Designing a nanobody against a DUF86 domain-containing protein

The target is a DUF86 domain-containing protein from Alphaproteobacteria: MVRRSHRLRLLDMAAQMAAIEAAVAGRDADALRQDWLLRSAVERGVEVISEASRHLDPALTAAHPEVPWRRVADIGNWMRHAYEQVDPALILAVVTDHFPALAHAVSVMLAQTPED

The starting nanobody, numbered sequentially along its chain, is: QVQLVESGGGLVQAGGSLRLSCAASRRTSGSLDMAWFRQAPGKEREFVAKIEWFDGRTTYGDSVKGRFTISRDKGKNTVYLQMDSLKPEDTAVYYCAALTTLVDGVRVEYYNYWGQGTQVTVSS

Here is the predicted structure of the unmutated complex.
């Protein structure tokens, strides 16, 4: 039970990271400011990643200290409750600076969480 | 670009208090983690305090915990450092710094933007 639910969380994270990276490739913060649909899709994807990360097994996340798991979990909570719009520059910085390490960690965790 | 300007430094006797301010030049600075660092003569720049922008969570260096308080006025894009029970060892140039990533740390090299610093001198 925990293994299957955990695996679905990891698959959600991987899919959203890949989609976001493709969607923002070659774009800057102004592009996100000008394109409401793109910005909304990226924000939703980050929220999905953030929420899924909150449900990962602490033993698995502890094996990947290069990922700031607490901050990843916090950004989605902030997006859901923020009075002000999320700064697109912050979103792009998260993608640029943190997705490579996060995607790697997720891929390792997926290999450790096979479907029964 | 974010420009940070510190103020409120000066000379104070041991046991006294000072309040430092750091004004940010852009409204989006309210979505940055903000910190204070300090550098005494002949020493490396050391972490003093951090406030996280989205929930106001604070972190303090061991040498100042219980004596210093960091706070923020999001409406004014300003971060404060209230310094109480000052000691001669607190004498330093105090720097405001900002971080634009999710790195969860207090190391100098993590911070992207820096002010020019304000001198605090605590006389015995």
């Amino acid at each position: 039970m925990v293994r299957r639910s955990h695996r679905l969380r990891l698959l959600d994270m991987a899919a959203q990271m890949a989609a976001i990276e493709a969607a923002v490739a070659g774009r800057d913060a102004d592009a996100l400011r000008q394109d409401w649909l793109l910005r909304s899709a990226v924000e939703r994807g980050v929220e999905v990643i953030s929420e899924a990360s909150r449900h990962l097994d602490p033993a698995l996340t502890a094996a990947h200290p290069e990922v700031p798991w607490r901050r990843v979990a916090d950004i989605g909570n902030w997006m859901r409750h923020a009075y002000e719009q999320v700064d697109p520059a912050l979103i792009l910085a998260v993608v640029t600076d943190h997705f490579p390490a996060l995607a790697h960690a997720v891929s390792v965790m997926l290999a450790q969480t096979p479907e029964d | 670009q974010v420009q940070l300007v510190e103020s409120g430094g000066g000379l104070v006797q041991a046991g006294g208090s000072l309040r430092l301010s750091c004004a940010a030049s852009r409204r989006t600075s309210g979505s940055l983690d903000m910190a204070w660092f300090r550098q005494a003569p002949g020493k490396e720049r050391e972490f003093v305090a951090k406030i996280e922008w989205f929930d106001g969570r604070t972190t303090y260096g061991d040498s100042v915990k219980g004596r210093f308080t960091i706070s923020r006025d999001k409406g004014k894009n300003t971060v404060y450092l209230q310094m109480d029970s000052l000691k001669p060892e607190d004498t330093a140039v105090y720097y405001c710094a900002a971080l634009t990533t999710l790195v969860d740390g207090v190391r100098v090299e993590y911070y992207n933007y820096w002010g020019q610093g304000t001198q605090v001198t605590v006389s015995s």

All structures and binding outcomes here are computed predictions, and none has been measured.

1. The binder's Asp33, in CDR1, forms a salt bridge with the target's Arg71. What does Asp33Glu do? Predicted affinity decreases sharply, and the variant has no reliable placement on the target. Glutamate keeps the charge but is one carbon longer, so the bridge probably depends on reach as well as charge. The starting design remains the incumbent.

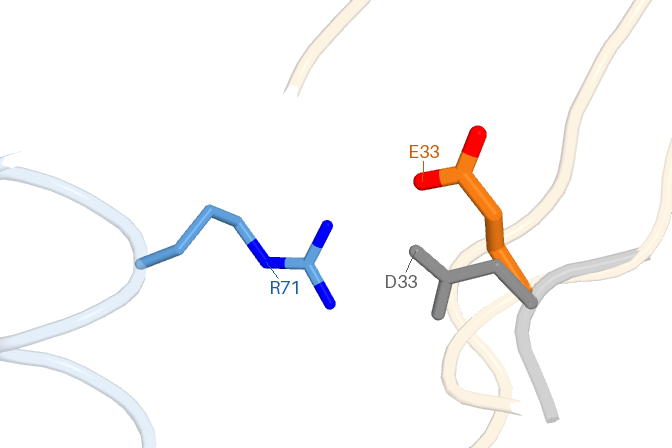
Asp33Glu is overlaid on the incumbent's pose near target Arg71, with the old side chain gray, the new one orange and target residues blue. Each close-up shows one of several predicted models, with close polar atoms joined by dashes; only those that persist from model to model count as bonds in the text.

2. How does Ser31Asp/Asp104Asn fare, given that Ser31 only grazes target Asp87 and Leu90, while Asp104 in CDR3 pairs with target Arg70 and rests against Arg71? The predicted effect is strongly negative, with no dependable pose, and the pair is dropped. Placing an acid near Asp87 could be costly, as could neutralizing the partner of Arg70.

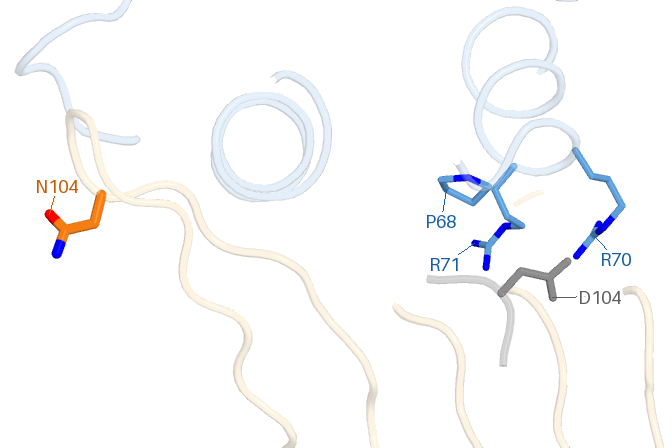
Asp104Asn is overlaid on the incumbent's pose near target Pro68, Arg70 and Arg71.

3. Leu102 in CDR3 nestles among target Arg71, Val72, Ile75, Val94 and His98, with a backbone hydrogen bond to His98. What follows from Leu102Glu? Predicted affinity decreases, and the incumbent stays. The new contacts are uncertain, but this largely hydrophobic pocket probably suits leucine better than a carboxylate, which is costly to strip of water.

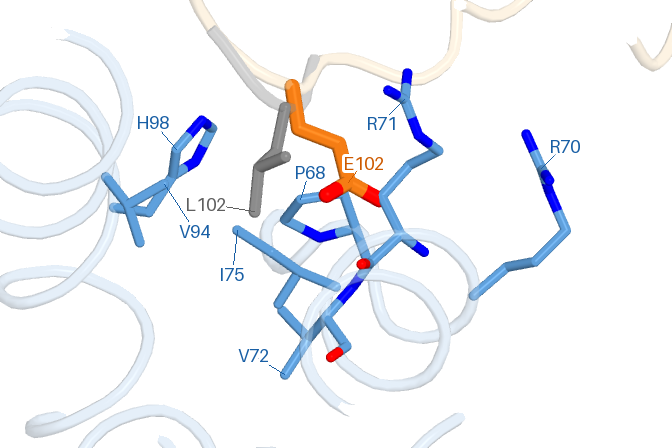
Leu102Glu is overlaid on the incumbent's pose near target Arg71, Val72, Ile75, Val94 and His98.

4. Thr100 in CDR3 brushes target Leu90 and Ala93, and Asp104 bridges to target Arg70. What happens with Thr100Pro/Asp104Ile? A large decrease in predicted affinity leaves the incumbent in place, and no trustworthy complex emerges. Proline may distort the loop and isoleucine cannot form a salt bridge, but this round cannot separate the two.

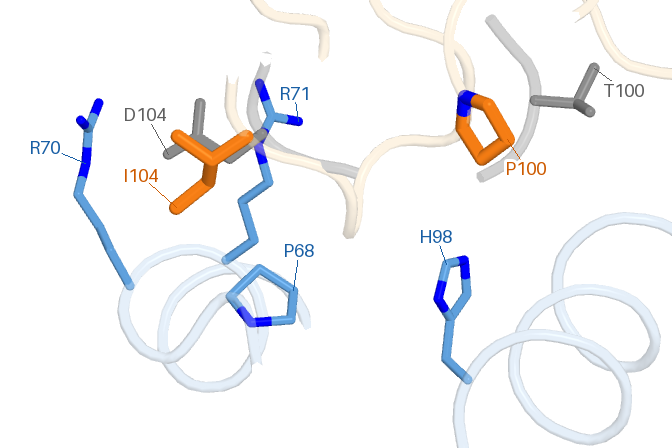
Thr100Pro/Asp104Ile is shown with target Pro68, Arg70, Arg71 and His98.

5. What about Leu102Gln, which puts a neutral amide where leucine meets target Val72, Ile75 and Val94? The predicted effect is strongly negative, the pose is unresolved, and leucine stays. Together with round 3, this suggests that the pocket disfavors polar groups whether or not they are charged.

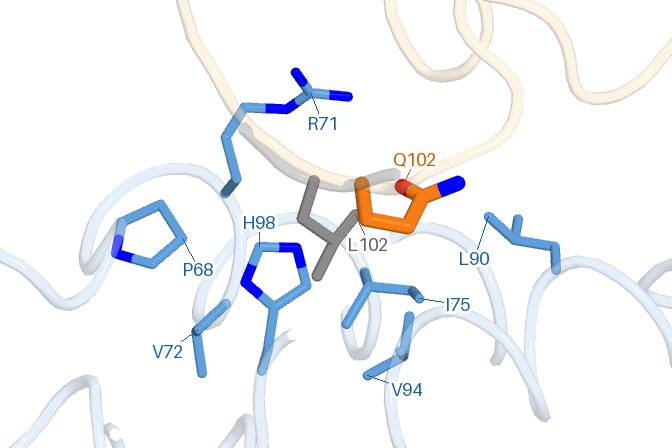
Leu102Gln is overlaid on the incumbent's pose near target Val72, Ile75, Val94 and His98.

6. In CDR2, Glu52 forms salt bridges with target Arg70 and Arg71 while lying near the like-charged Asp74, and Phe54 leans on target Trp78. Where does Glu52Asn/Phe54Ile lead? Predicted affinity decreases steeply, with no clear docking, so neither replacement is kept. Any relief from repulsion by Asp74 is presumably outweighed by losing the bridges, the aromatic ring or both.

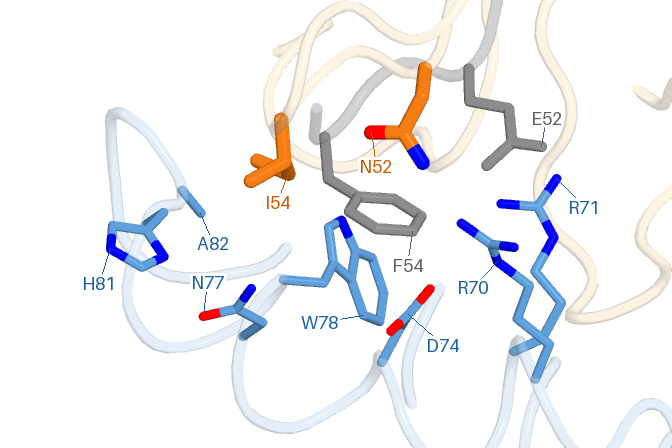
Glu52Asn/Phe54Ile is shown with target Arg70, Arg71, Asp74 and Trp78.

7. What is the effect of Phe54Gln/Leu102Tyr, which changes both the ring against target Trp78 and the leucine beside target Val72 and Val94? It is predicted to be strongly negative, and the incumbent holds. The variant's position is uncertain. Glutamine offers Trp78 less nonpolar surface, and tyrosine may be too bulky or polar for leucine's pocket.

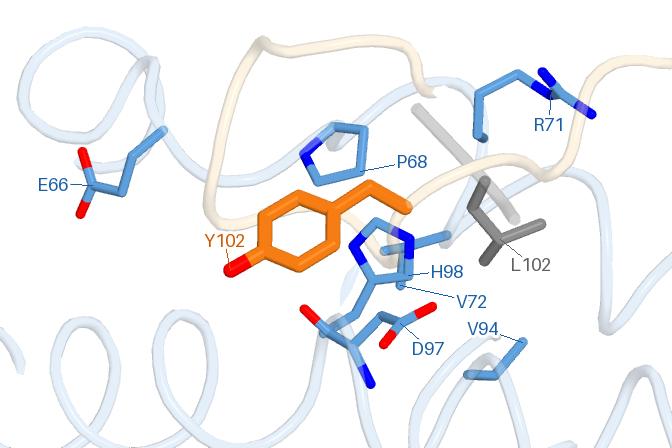
Leu102Tyr is overlaid on the incumbent's pose near target Arg71, Val72, Val94 and His98.

8. Asp33 pairs with target Arg71, and Phe54 contacts target Trp78. How does the design respond to Asp33Trp/Phe54Ile? Predicted affinity decreases greatly, no pose is convincing, and the variant is set aside. Tryptophan can stack on arginine, but here it removes a charge and may crowd the site. The loss of the ring at 54 could also contribute.

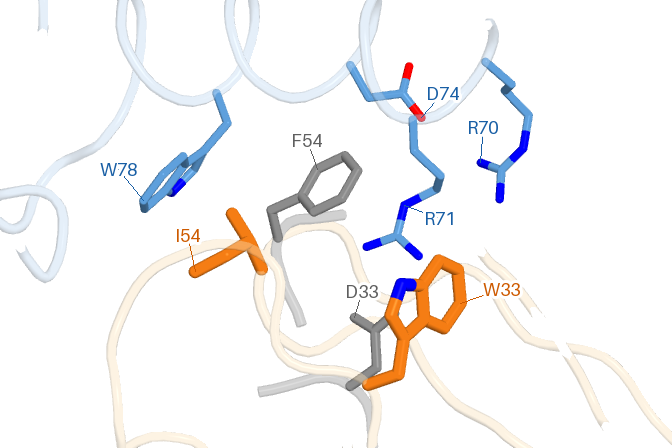
Asp33Trp/Phe54Ile is overlaid on the incumbent's pose near target Arg70, Arg71, Asp74 and Trp78.

9. Ser31 lightly touches target Asp87 and Leu90, while Arg57 in CDR2 lies against target Arg70 despite their shared charge. What comes of Ser31His/Arg57Asp? The predicted effect is strongly negative, without a reliable pose, and the incumbent is unchanged. Charge alone would favor an acid beside Arg70, so the cause may be lost arginine packing or the bulk of histidine.

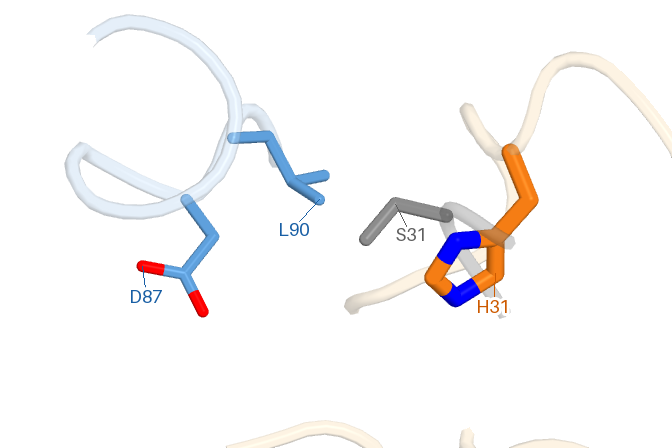
Ser31His is shown with target Asp87 and Leu90.

10. What does Asp104Tyr do on its own, at the residue that bridges to target Arg70 and touches Arg71? Predicted affinity decreases, and aspartate is retained. The new contacts cannot be trusted, but this single replacement suggests that an aromatic ring does not make up for the acid beside these arginines.

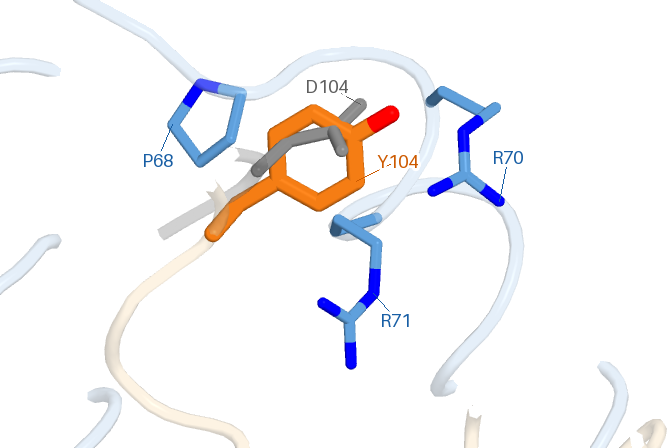
Asp104Tyr is overlaid on the incumbent's pose near target Pro68, Arg70 and Arg71.

11. Thr101 in CDR3 sits against target Asp97 and His98. How does Thr101Arg/Asp104Tyr turn out, changing it along with the partner of target Arg70? Predicted affinity decreases sharply, the pose is again doubtful, and both are discarded. The loss exceeds that of Asp104Tyr alone, hinting that arginine fits poorly at 101 even with Asp97 nearby.

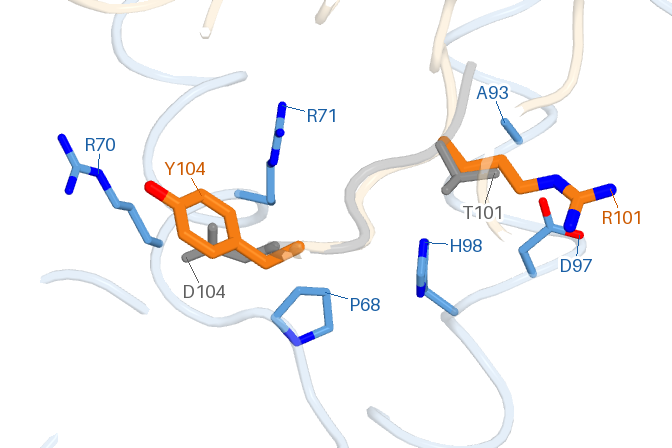
Thr101Arg/Asp104Tyr is shown with target Arg70, Arg71, Asp97 and His98.

12. Leu32 in CDR1 has no consistent contact with the target, and Val103 in CDR3 just reaches target Arg71 and His98. What does Leu32Met/Val103Ile bring? Predicted affinity increases, and this becomes the incumbent. Met32 lies against target Arg71, Trp78 and Leu90, and Ile103 makes a backbone hydrogen bond to Arg71. The pose shifts, so that binder Asp104 gains a salt bridge with Arg71 while binder Trp53 leaves Trp78. Flexible methionine may reach surface that leucine misses, though neither replacement is tested alone.

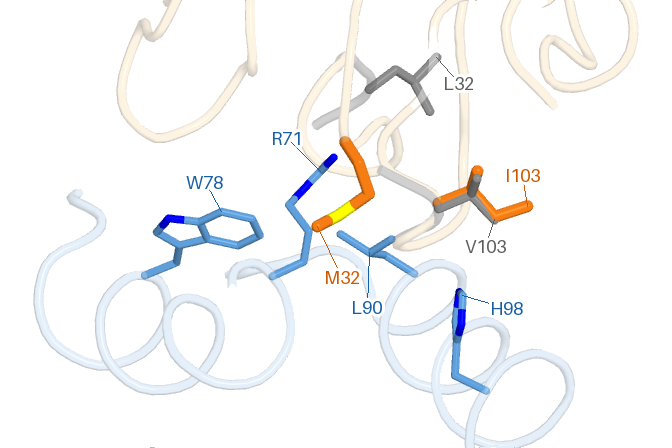
Leu32Met/Val103Ile is shown with target Arg71, Trp78, Leu90 and His98.

13. Phe54 now touches target Trp78, Val86 and Leu90. What is the result of Phe54Leu? The predicted effect is strongly negative, with no well-defined complex, so phenylalanine stays. Leucine is also hydrophobic, which suggests that this position needs the size or flat face of an aromatic ring.

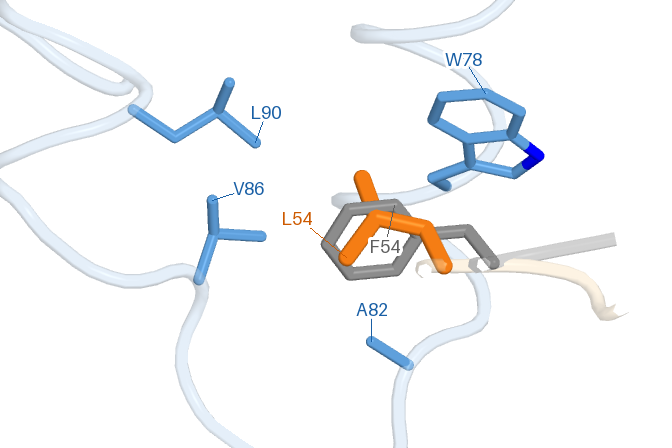
Phe54Leu is shown with target Trp78, Ala82, Val86 and Leu90.

14. Ile103 engages target Arg71 through a backbone hydrogen bond. How does Ile103Tyr compare? The predicted effect is positive, and the variant takes over as incumbent. Tyr103 keeps that bond and adds contact with target His98. Binder Leu102 regains contact with target Val72 and Ile75, and binder Arg26 moves away from the like-charged target Arg33. The ring probably helps by covering His98 and seating CDR3 more snugly.

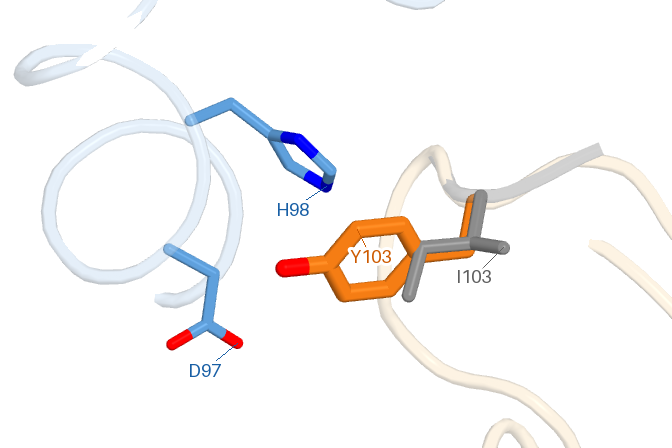
Ile103Tyr is shown with target Asp97 and His98.

15. What happens when Asp33Asn/Leu102Ala alters both the salt bridge to target Arg71 and the side chain among target Val72, Ile75 and Val94? Predicted affinity decreases heavily, and the incumbent stands. No pose is dependable. Asparagine keeps aspartate's shape without its charge, and alanine would leave the pocket mostly empty, so either could be responsible.

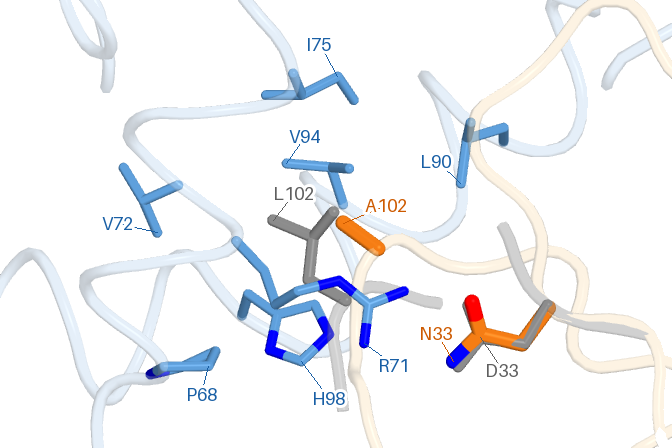
Asp33Asn/Leu102Ala is overlaid on the incumbent's pose near target Arg71, Val72, Ile75 and Val94.

16. Ser29 in CDR1 skims target Asp87, and Phe54 rests on target Trp78 and Val86. What does Ser29Asn/Phe54Trp do? Predicted affinity increases greatly, making this the new incumbent. Asn29 contacts target Glu84 and Asp87, hydrogen bonds to the backbone of Gln85, and forms a backbone-to-backbone bond with Asp87. Trp54 spreads over target Asp74, Asn77 and Trp78. Elsewhere, binder Glu52 regains its salt bridge with Arg71, binder Leu102 adds a backbone bond to Arg71, and the framework's Lys74 pairs with target Glu84. The amide plausibly secures the target's loop while the larger ring covers more helix, but their shares of the gain are unknown.

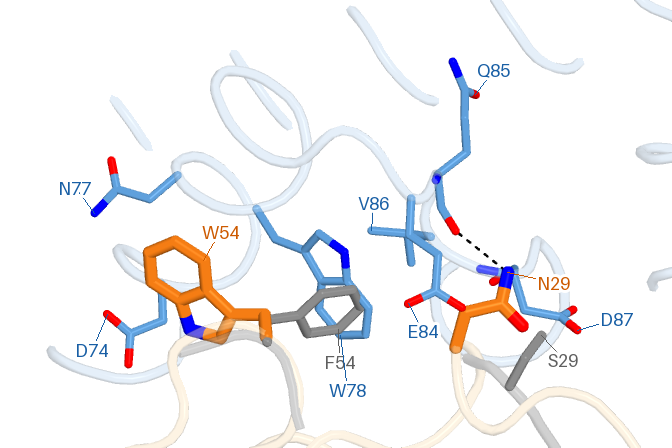
Ser29Asn/Phe54Trp is shown with target Asp74, Asn77, Trp78, Glu84, Gln85 and Asp87.

17. Asp33 still pairs with target Arg71, and Trp53 in CDR2 is back against target Trp78. How does Asp33Gln/Trp53Arg fare? The predicted effect is strongly negative, the placement is unreliable, and neither replacement is carried forward. Glutamine cannot keep the salt bridge, and arginine trades an aromatic contact for positive charge near an already basic patch. Either may explain the loss.

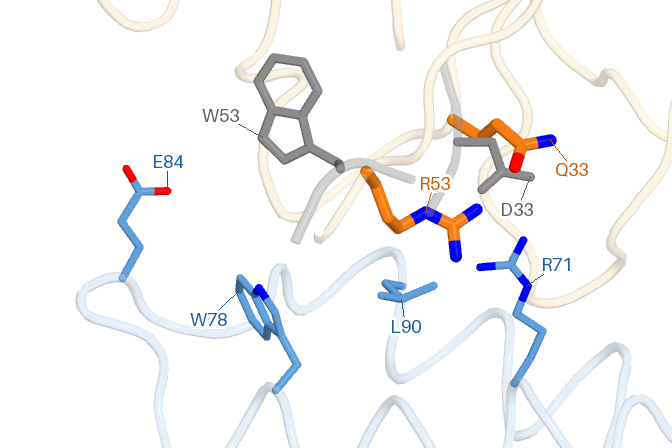
Asp33Gln/Trp53Arg is shown with target Arg71, Trp78, Glu84 and Leu90.

The best design is the incumbent from round 16, carrying Ser29Asn/Leu32Met/Phe54Trp/Val103Tyr relative to the start. Its interface is confidently modelled, and its predicted affinity is far higher than the starting design's.

Its sequence is: QVQLVESGGGLVQAGGSLRLSCAASRRTNGSMDMAWFRQAPGKEREFVAKIEWWDGRTTYGDSVKGRFTISRDKGKNTVYLQMDSLKPEDTAVYYCAALTTLYDGVRVEYYNYWGQGTQVTVSS

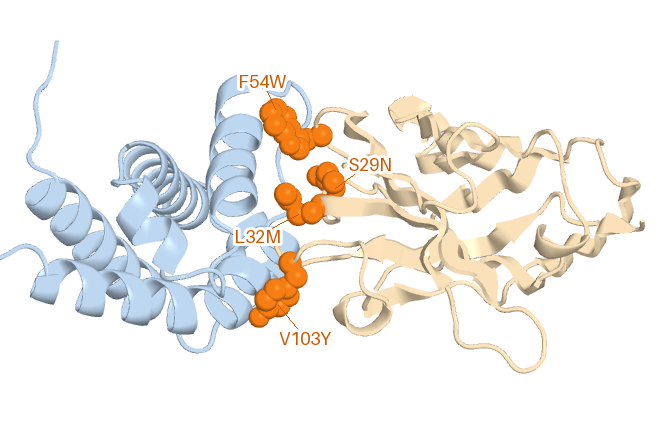
The final complex is shown with the target pale blue, the binder pale orange and the side chains that differ from the start as orange spheres.

The predictions favor a binder that meets the target's Arg70 and Arg71 with acids, here Asp33 and Glu52, and fills the pocket formed by target Val72, Ile75, Val94 and His98 with leucine at 102. Around target Trp78 they favor broad nonpolar side chains, namely Met32, Trp53 and Trp54. Beside target His98 they favor tyrosine at 103 and the small Thr101, and along the target loop from Glu84 to Asp87 they favor hydrogen bonding from Asn29, with binder Lys74 supplying a countercharge. The evidence is firmest for Asp33, Leu102, Tyr103 and an aromatic ring at 54, where single replacements were tested.

The predictions disfavor lengthening the acid at 33, putting polar groups at 102 and giving up the ring at 54. Neutralizing Asp33 or Glu52 also looks risky, although this was only tried alongside other changes. Every variant that replaces Asp104 loses predicted affinity too, but that residue has no steady target contact in the final model, so its role there is less certain.